# Mutating a minibinder against a fungal enoyl reductase domain protein

The target was an enoyl reductase (ER) domain-containing protein from the saccharomyceta fungi, and the sequence used may represent just one domain of it.

Target sequence: MSSSSTTQTALIVSSIGGRITSTPSWPIPRPGPKQVQIRVTVAGLNPHDQKSRDAGLLIKDSLPAIIGNDITGVVTAIGEQVTRFSVGDRVVSQSQLAYEQKALQQFAVLEEDFAARIPHPFSDHDAATLPTNALAALISLFDPTSGLDIPAPWSSSSSRSSFDYAATTLLIMGGGSNCGRFGVQFAKMAGIGRIVVVGGEEEELKKWGATVVLDRHGGDAAVLHRIRQVVGDDLVYVFDAINPPEGQHVGISALSSSQRGKLARLRSSVGTVDETKIVGEKKAGYELKNVLGISQLKPDIVGPFWERLEGYLLDGSVVPLKYQVIDGLDAEKVNELLDRYRDGKKVVQTHFRVSE

Starting minibinder, 89 residues: LAKLLEELLANGPGNEEELKALIRKYLAKSPISEESREAAVDILADFIMAIRREKKSGSSSGNPEGLRKYARNYISYLIDKFIEKAEIF

Predicted complex (target, then binder):
């Protein structure tokens, strides 16, 4: 007679800079009171996972580690205080802090408060395109301290009524990036009147709510010229979804010369903005907002999103991204993907099918 | 450093702007650019405010020790990157 194992297969980082390896002897986690246990179906990886493997980002002094923060699965057990989910539900989450919550394992636990049900007809792969990418954009646009402080659609009615969304212009640098694509969708959801995007496919982005899509080619001066033709000297909100600090001067240059503007950026830890490349004196100054897209850091912004995501998928307010699938919880394929990120190569959104 | 994180959690100001000012003061002598220091200030402040919120809420899923571990790991990562950047100059 065989019984259920108390251990599972997981992919682990055993040394910083080393290759990820498979272990068959990792403990299967049990759900806490407000957690669900899932059989993981999809694990999605992002550029920051390469930095975790190669430079120790968020794991440096806590090895062996499991990584992977885009996670879907089927609920197999629930904690005694869980009310939103039942066994058999298909769910999506951004993994939280504990290694029991990470995606590169067969069974994980999720926080009820940072998860959503995946509604028919969406696949687990559709949903897995959202957690990290959507939350980075969400925090960048709506967080009061680390983002642009545009009132979120679910903020108080007094906050929303005091903000003139229809008269607001938002510039998104990097519309072809995954985070930029969600930036367009969230800007549309909020009712922002002019959504100006640099880069990406015009037809797609306009379908999601972009007002103007500008060519990213021709060099910094040409890009800036195109932006200024649309926004004049009135721009105070920029979301830079793609550029390292060395390329952020274009978005900063697009900010008003006379009004204090803000640029929210996802890349800030390595490199610096070259201030000599900023065109135009910023008489009122500007702010650089440094975003780290971790749910637990910003629960007031992200919690309401998780509560509403099932509805947003069903009504089309949030549209999943495209992806490719690698079959299996495969350490060598994970290492190959992370090597592509390390080497600066183009990476299509890639999901690992952990189980059927 | 670990000492900085513990000092800020135990005795740091509750006001976020005062907290950032104090973190900025501690990082002022680091060999990295002012911009990189400001990014670290913002992120460390986010971690500290999150840890305080978790302790206050009494949440059953609250994980202030997990957040503290993340903050220490982030600091260690930044120190390595700061050393690497200094060698370029």
């Amino acid at each position: 007679m065989s019984s259920s194992s108390t251990t599972q297969t997981a992919l682990i980082v055993s040394s910083i800079g080393g290759r990820i390896t498979s272990t068959p002897s990792w403990p299967i986690p049990r759900p806490g009171p407000k957690q669900v246990q899932i059989r993981v179906t999809v694990a999605g990886l992002n550029p920051h996972d390469q930095k975790s493997r190669d430079a120790g980002l968020l794991i440096k002094d806590s090895l062996p580690a499991i990584i992977g923060n885009d996670i879907t699965g089927v609920v197999t057990a629930i904690g005694e205080q869980v009310t939103r989910f039942s066994v058999g539900d298909r769910v999506v989450s951004q993994s939280q802090l504990a290694y029991e919550q990470k995606a590169l394992q067969q069974f994980a636990v999720l926080e009820e408060d940072f998860a959503a049900r995946i509604p028919h007809p969406f696949s687990d792969h559709d949903a897995a395109t959202l957690p990290t990418n959507a939350l980075a954009a969400l925090i960048s646009l709506f967080d009061p301290t680390s983002g642009l402080d545009i009132p979120a659609p679910w903020s108080s009615s007094s906050s929303r009524s005091s903000f003139d969304y229809a008269a607001t212009t938002l510039l998104i640098m990097g519309g072809g990036s995954n985070c930029g694509r969600f930036g367009v969708q969230f800007a549309k959801m909020a009712g922002i009147g002019r959504i100006v995007v640099v880069g990406g496919e015009e037809e797609e982005l306009k379908k999601w709510g972009a007002t103007v899509v500008l060519d990213r080619h021709g060099g910094d001066a040409a890009v800036l010229h195109r932006i200024r033709q649309v926004v004049g000297d009135d721009l105070v909100y920029v979301f830079d979804a793609i550029n390292p600090p060395e390329g952020q001067h274009v978005g900063i240059s697009a900010l008003s010369s006379s009004q204090r503007g803000k640029l929210a950026r996802l890349r800030s830890s390595v490199g610096t903005v070259d201030e000599t490349k900023i065109v135009g004196e910023k008489k009122a100054g500007y702010e650089l907002k440094n975003v780290l897209g971790i749910s637990q850091l910003k629960p007031d912004i992200v919690g309401p999103f998780w509560e509403r995501l099932e509805g947003y998928l069903l009504d089309g307010s949030v549209v999943p991204l495209k992806y490719q699938v690698i079959d299996g919880l495969d350490a060598e394929k994970v290492n190959e993907l992370l090597d592509r990120y390390r080497d600066g190569k183009k990476v299509v959104q890639t999901h690992f099918r952990v189980s059927e | 450093l670990a000492k900085l994180l513990e000092e800020l959690l135990a005795n740091g100001p509750g006001n976020e702007e005062e907290l950032k000012a104090l973190i900025r003061k501690y990082l002022a002598k680091s060999p990295i650019s002012e911009e990189s220091r400001e990014a670290a200030v913002d992120i460390l402040a986010d971690f500290i405010m999150a840890i305080r919120r978790e302790k206050k809420s009494g949440s059953s899923s609250g994980n202030p020790e997990g957040l503290r571990k993340y903050a220490r790991n982030y600091i260690s990562y930044l120190i390595d990157k700061f050393i690497e950047k200094a060698e370029i100059f």

The site combined loops with parts of helices and strands. The binder's third helix crossed the target's R265, N290, L292 and Q296 to P299, while its fourth lay against the target's A55 to S62 and L97.

All structures and outcomes here were computed by prediction, and none was measured in an assay. Each mutant was built on and compared with the baseline, the best design up to that point.

## D46N and F47P

With D46N and F47P, the modelled interface deteriorated severely. In the binder's third helix, D46 had formed a salt bridge with target K298, and F47 had rested on target L292 and L297. The mutant could not be placed reliably. Proline lacks a backbone amide hydrogen and may have distorted the helix, although neither mutation was tested alone.

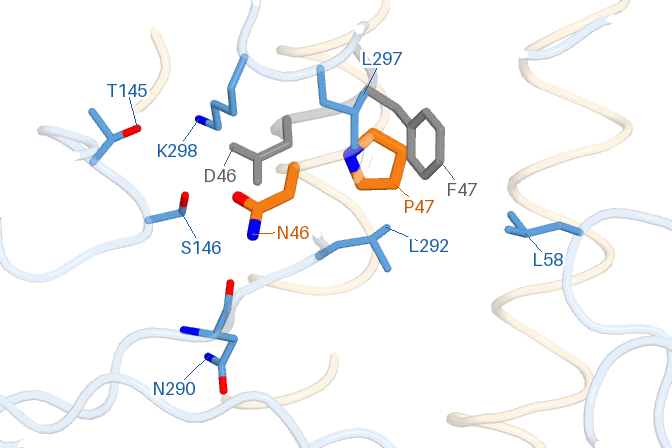
D46N and F47P laid onto the earlier design's pose near target L292, L297 and K298, with old side chains gray, new ones orange and target residues blue. These views use one predicted model apiece and draw its polar contacts as dashes; the discussion ignores those that don't recur across predictions.

## I43H

I43H gave a better predicted binder and became the baseline. The isoleucine, in the third helix, had only grazed target L292. Histidine lay against both L292 and N290 and hydrogen-bonded to the N290 backbone. A ring that can both pack and hydrogen-bond probably suited a spot where an exposed backbone group adjoined a hydrophobic side chain.

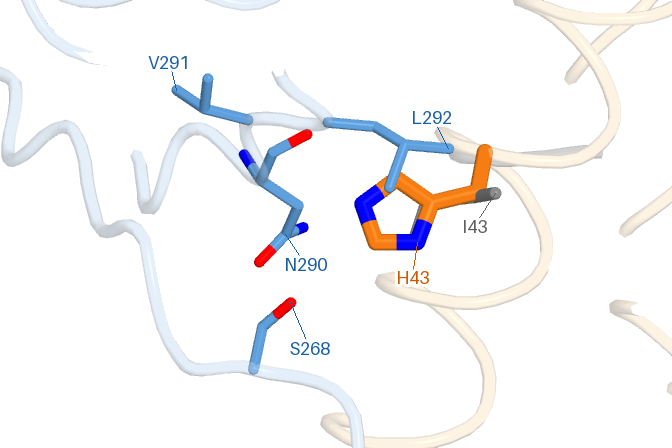
I43H beside target N290, V291 and L292.

## F47L and Y77N

F47L with Y77N was predicted to be highly damaging, and no dependable binding mode emerged. Binder F47 had covered target L292 and L297, while Y77, in the fourth helix, had covered target A55 and L57. Replacing both rings with smaller side chains plausibly left these hydrophobic patches poorly filled, but their separate costs were unknown.

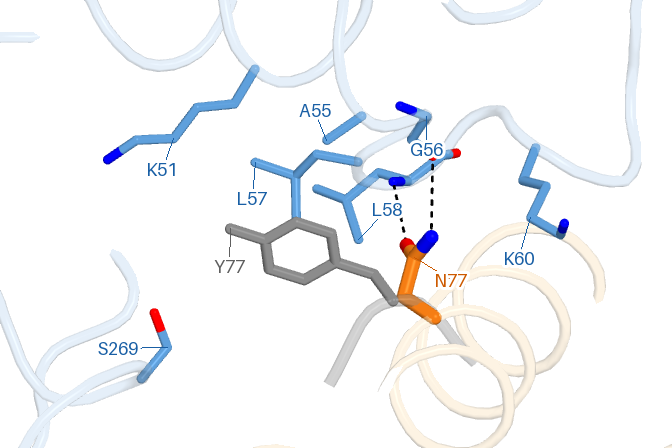
Y77N near target A55, G56 and L57.

## D46I

The modelled interface improved with D46I, which was carried forward. The aspartate's salt bridge to target K298 gave way to packing against target L292, L297 and K298, and neighbouring binder F47 reached target L97. Lysine has a long hydrocarbon stem, and covering it along with the nearby leucines was apparently worth more than pairing with its charge.

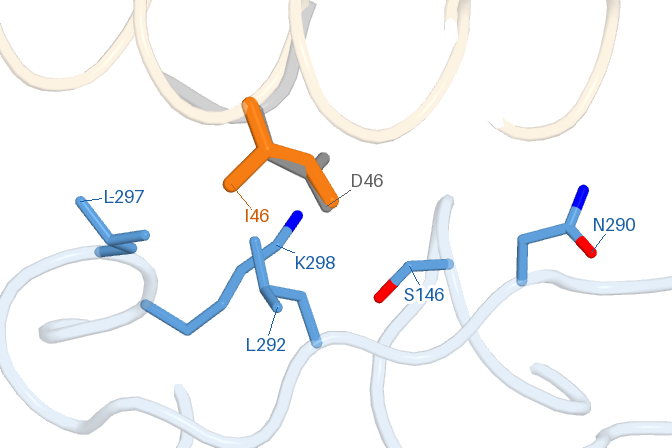
D46I among target L292, L297 and K298.

## A39V and Y77F

Together, A39V and Y77F were predicted to be advantageous, and both entered the baseline. In the third helix, A39 had touched target N290, whereas valine met target S268. F77 kept the tyrosine's contacts with target A55 and L57, suggesting that the hydroxyl was unnecessary. Binder Y70 also regained a hydrogen bond to the backbone of target L97. Either mutation could have supplied the gain.

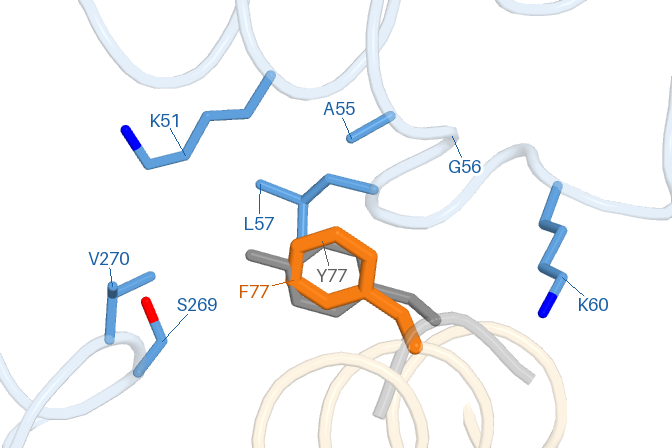
Y77F beside target A55 and L57.

## K20D, S33N and L67M

The mutant carrying K20D, S33N and L67M was a poorer predicted binder and was dropped. D20, in the second helix, lost the lysine's faint contact with target T145, while loop residue 33 stayed at the fringe of target T272. In the fourth helix, L67 had touched target Q296, and methionine added target L97 and L297. However, binder I46, F47 and A50 lost packing with target leucines. These offsetting changes identified no single cause.

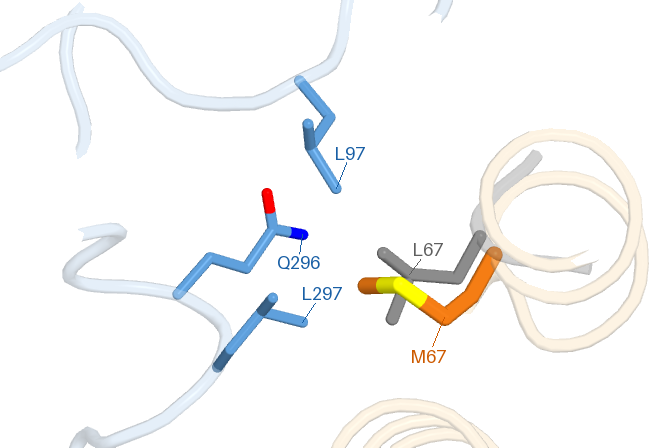
L67M near target L97, Q296 and L297.

## E54I

E54I was predicted to be tolerated but brought no gain, so the baseline stood. The glutamate, in the third helix, had hydrogen-bonded to target Q296, whereas isoleucine found no stable partner. The bond seemed dispensable, perhaps because water competes well for such polar groups.

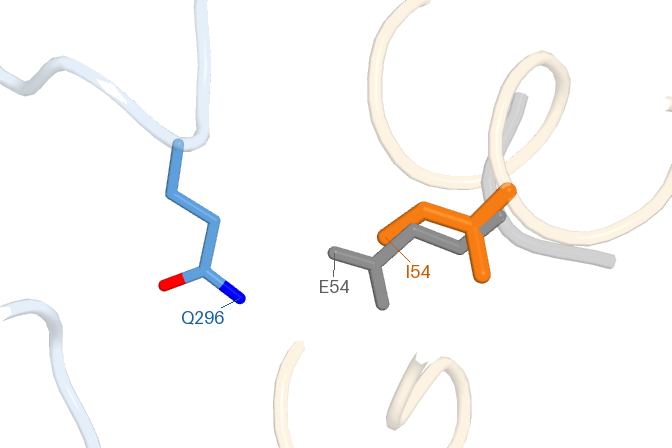
E54I near target Q296.

## E16T and F77H

E16T with F77H left the modelled interface about as good as before, and neither was kept. In the second helix, T16 lost the glutamate's contact with target T145. H77 still lay against target L57 but no longer against A55. A smaller, more polar ring therefore appeared adequate here.

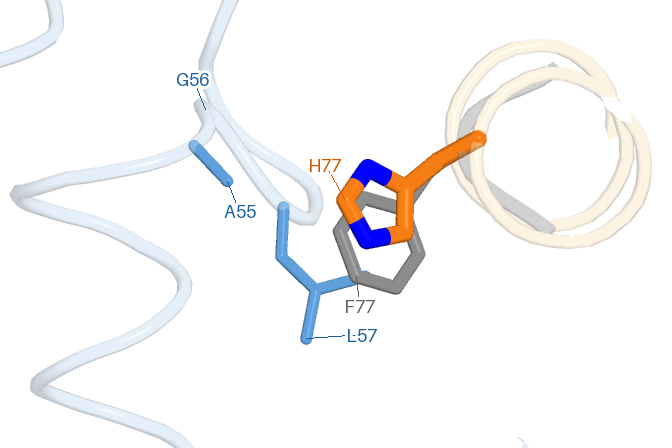
F77H beside target A55, G56 and L57.

## E35M and L67W

The modelled interface deteriorated with E35M and L67W, and both were discarded. E35, in the third helix, had made a salt bridge with target R265 and a hydrogen bond to the backbone of target V273. Methionine could make neither, although it touched target T272, V273, E275 and L288. W67 extended the leucine's reach from target Q296 to L97 and L297. The added packing may not have repaid the lost polar bonds, or the bulky tryptophan may itself have been a burden.

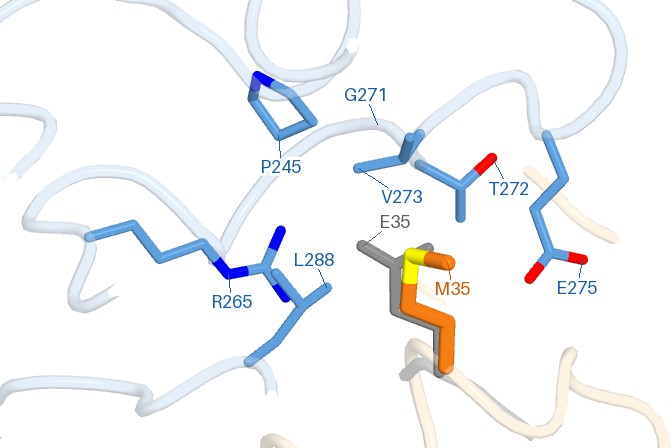
E35M near target R265, T272, V273, E275 and L288.

## E35K, E38Y and K81A

Combining E35K, E38Y and K81A was predicted to be damaging, leaving the baseline in place. K35 touched target T272 and E275 but lacked the glutamate's bonds to target R265 and V273, and it put a positive charge where arginine had paired with an acid. Binder positions 38, near target N290, and 81, near target S269, made only glancing contacts before and after. Losing E35 was the likeliest cause, though it was not isolated.

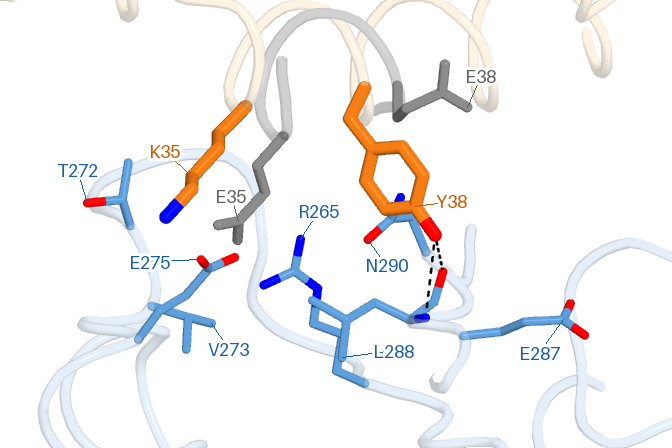
E35K and E38Y near target R265, T272, E275 and N290.

## F47N, D80E and K85L

F47N, D80E and K85L produced a far poorer predicted binder and were rejected. F47 had lain against target L97, L292 and L297, but asparagine merely brushed L292 and L297. In the fourth helix, E80 preserved the aspartate's salt bridge with target K60, and L85 lost only a faint contact with target G271. Suspicion fell on position 47, where a small polar amide was presumably a poor match for leucines.

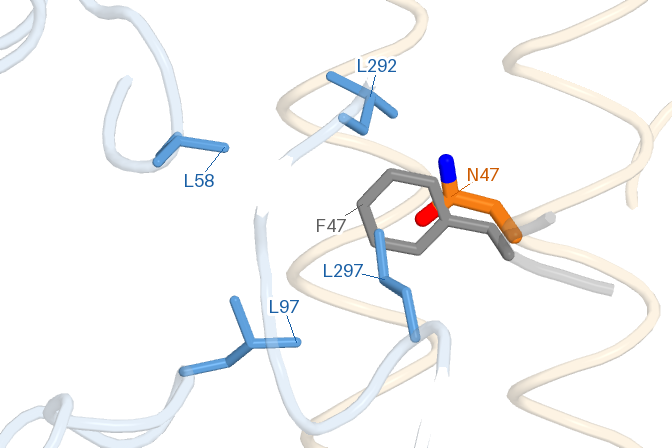
F47N among target L58, L97, L292 and L297.

## K81E

K81E was predicted to be neutral and was not retained. The lysine, in the fourth helix, had skimmed target A55 and S269, and glutamate skimmed target S269 and V270. With no charged partner among these, reversing the charge evidently mattered little.

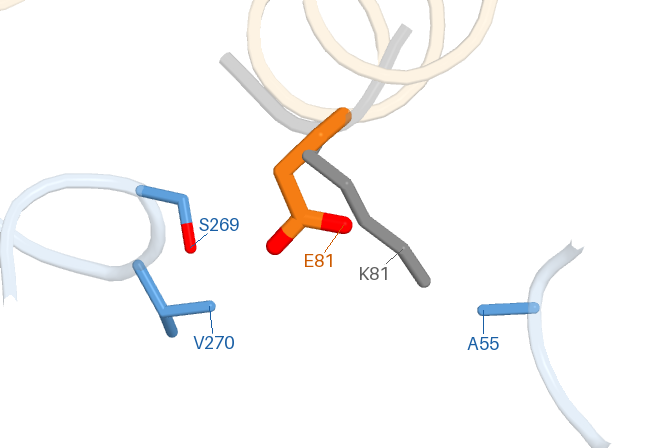
K81E near target A55, S269 and V270.

## R53H

With R53H the modelled interface neither improved nor deteriorated, and arginine stayed. Both side chains, in the third helix, rested against target P299. Either flat group could apparently cover the proline, with no need for a full positive charge.

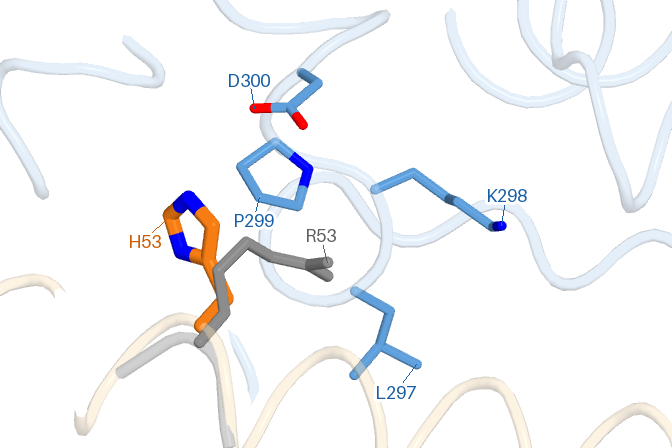
R53H beside target K298, P299 and D300.

## E38Q, A40L and L67M

E38Q, A40L and L67M yielded a better predicted binder, which became the baseline. Position 38 remained marginal to target N290, and neither alanine nor leucine at position 40 made steady target contact. M67 again added target L97 and L297 to the leucine's contact with Q296. Binder E16 gained a salt bridge to target K298, and E35 recovered packing against target R265, while I46, F47 and A50 lost some contact with target leucines.

L67M had made the same contacts in the poorer mutant with K20D and S33N, so its own contacts did not explain the difference. The accompanying mutations probably mattered, perhaps through the binder's internal packing or charge.

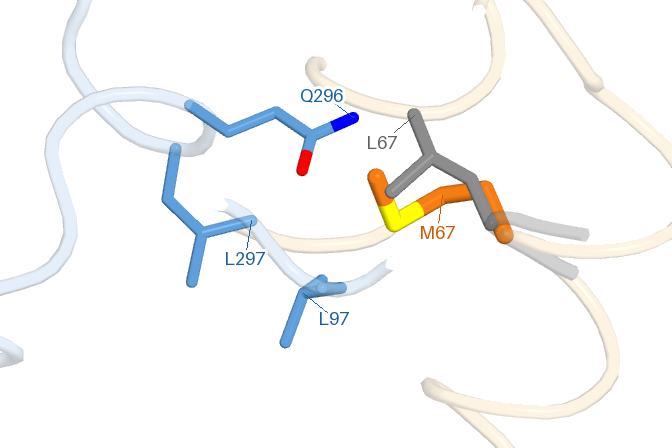
L67M against target L97, Q296 and L297.

## F82I

F82I was predicted to be tolerated, without displacing the baseline. The phenylalanine, in the fourth helix, had touched target S269, and isoleucine made no lasting contact. A ring against a small polar serine presumably contributed little.

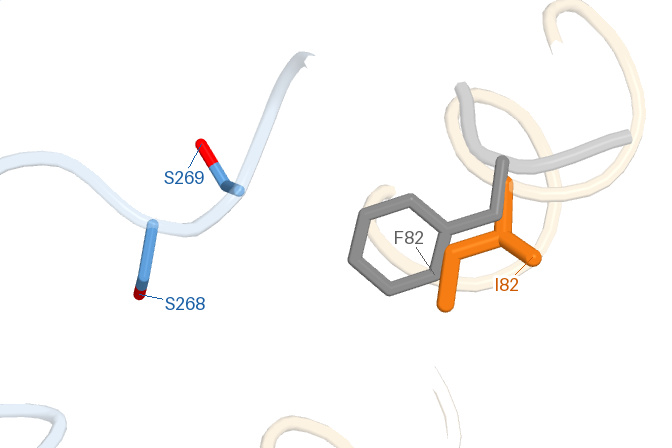
F82I near target S268 and S269.

## K85Y

K85Y made an equally good predicted binder and was not adopted. The lysine, late in the fourth helix, had scarcely reached target G271, whereas tyrosine settled against target G271 and T272. This loop perhaps offered too little hydrophobic surface to reward the extra contact.

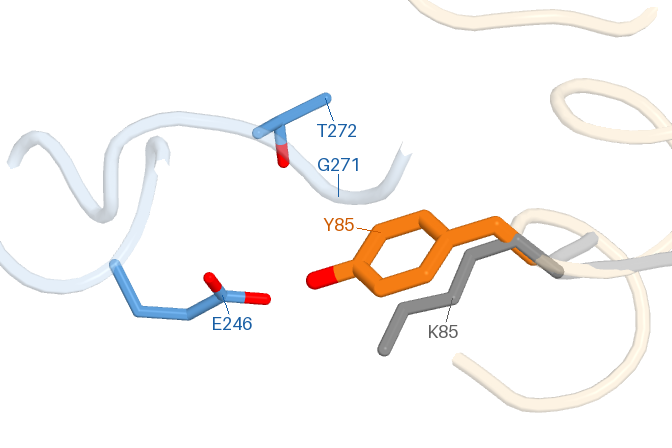
K85Y beside target G271 and T272.

## The final design

The best design carried E38Q, A39V, A40L, I43H, D46I, L67M and Y77F. It was a far better predicted binder than the start, with a confidently modelled interface.

Final sequence: LAKLLEELLANGPGNEEELKALIRKYLAKSPISEESRQVLVDHLAIFIMAIRREKKSGSSSGNPEGMRKYARNYISFLIDKFIEKAEIF

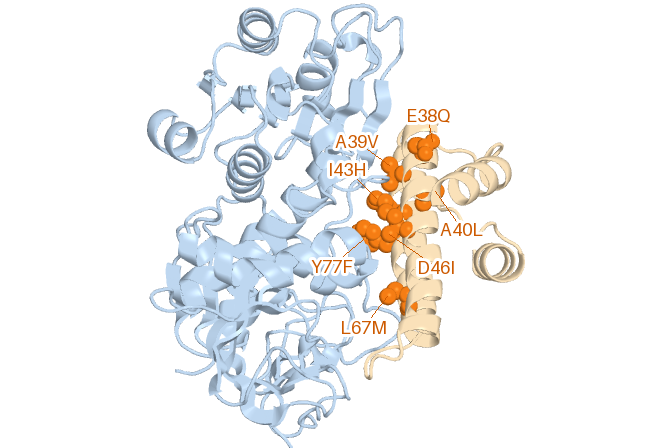
The final complex, with the target pale blue, the binder pale orange and side chains that differ from the start as orange spheres.

## What this target wants from a binder

The predictions favored a hydrophobic centre on the binder's third helix: isoleucine at 46 against target L297 and K298, and phenylalanine at 47 against target L297. Beside it, they favored histidine at 43, which covered target L292 and bonded to the N290 backbone. The gains at 43 and 46 were the firmest evidence, since each came from a single mutation. Glutamate at 35, paired with target R265 and the V273 backbone, also appeared worth keeping.

On the fourth helix, the predictions favored a ring at 77 against target L57, with tyrosine, phenylalanine and histidine all compatible. M67 fitted near target L97, Q296 and L297, but its own benefit was unproven. Binder Y70, N73 and Y74 engaged the target loops around L97 and L58, and D42 bonded to target N290, though none was varied. Positions 53, 54, 81, 82 and 85 each accepted a substitution with little predicted effect.

The predictions argued against replacing F47 with proline, leucine or asparagine, and against methionine or lysine at 35, although all of these came with other mutations. They also discouraged adding contacts for their own sake: matching each side chain to the chemistry opposite it seemed to matter more.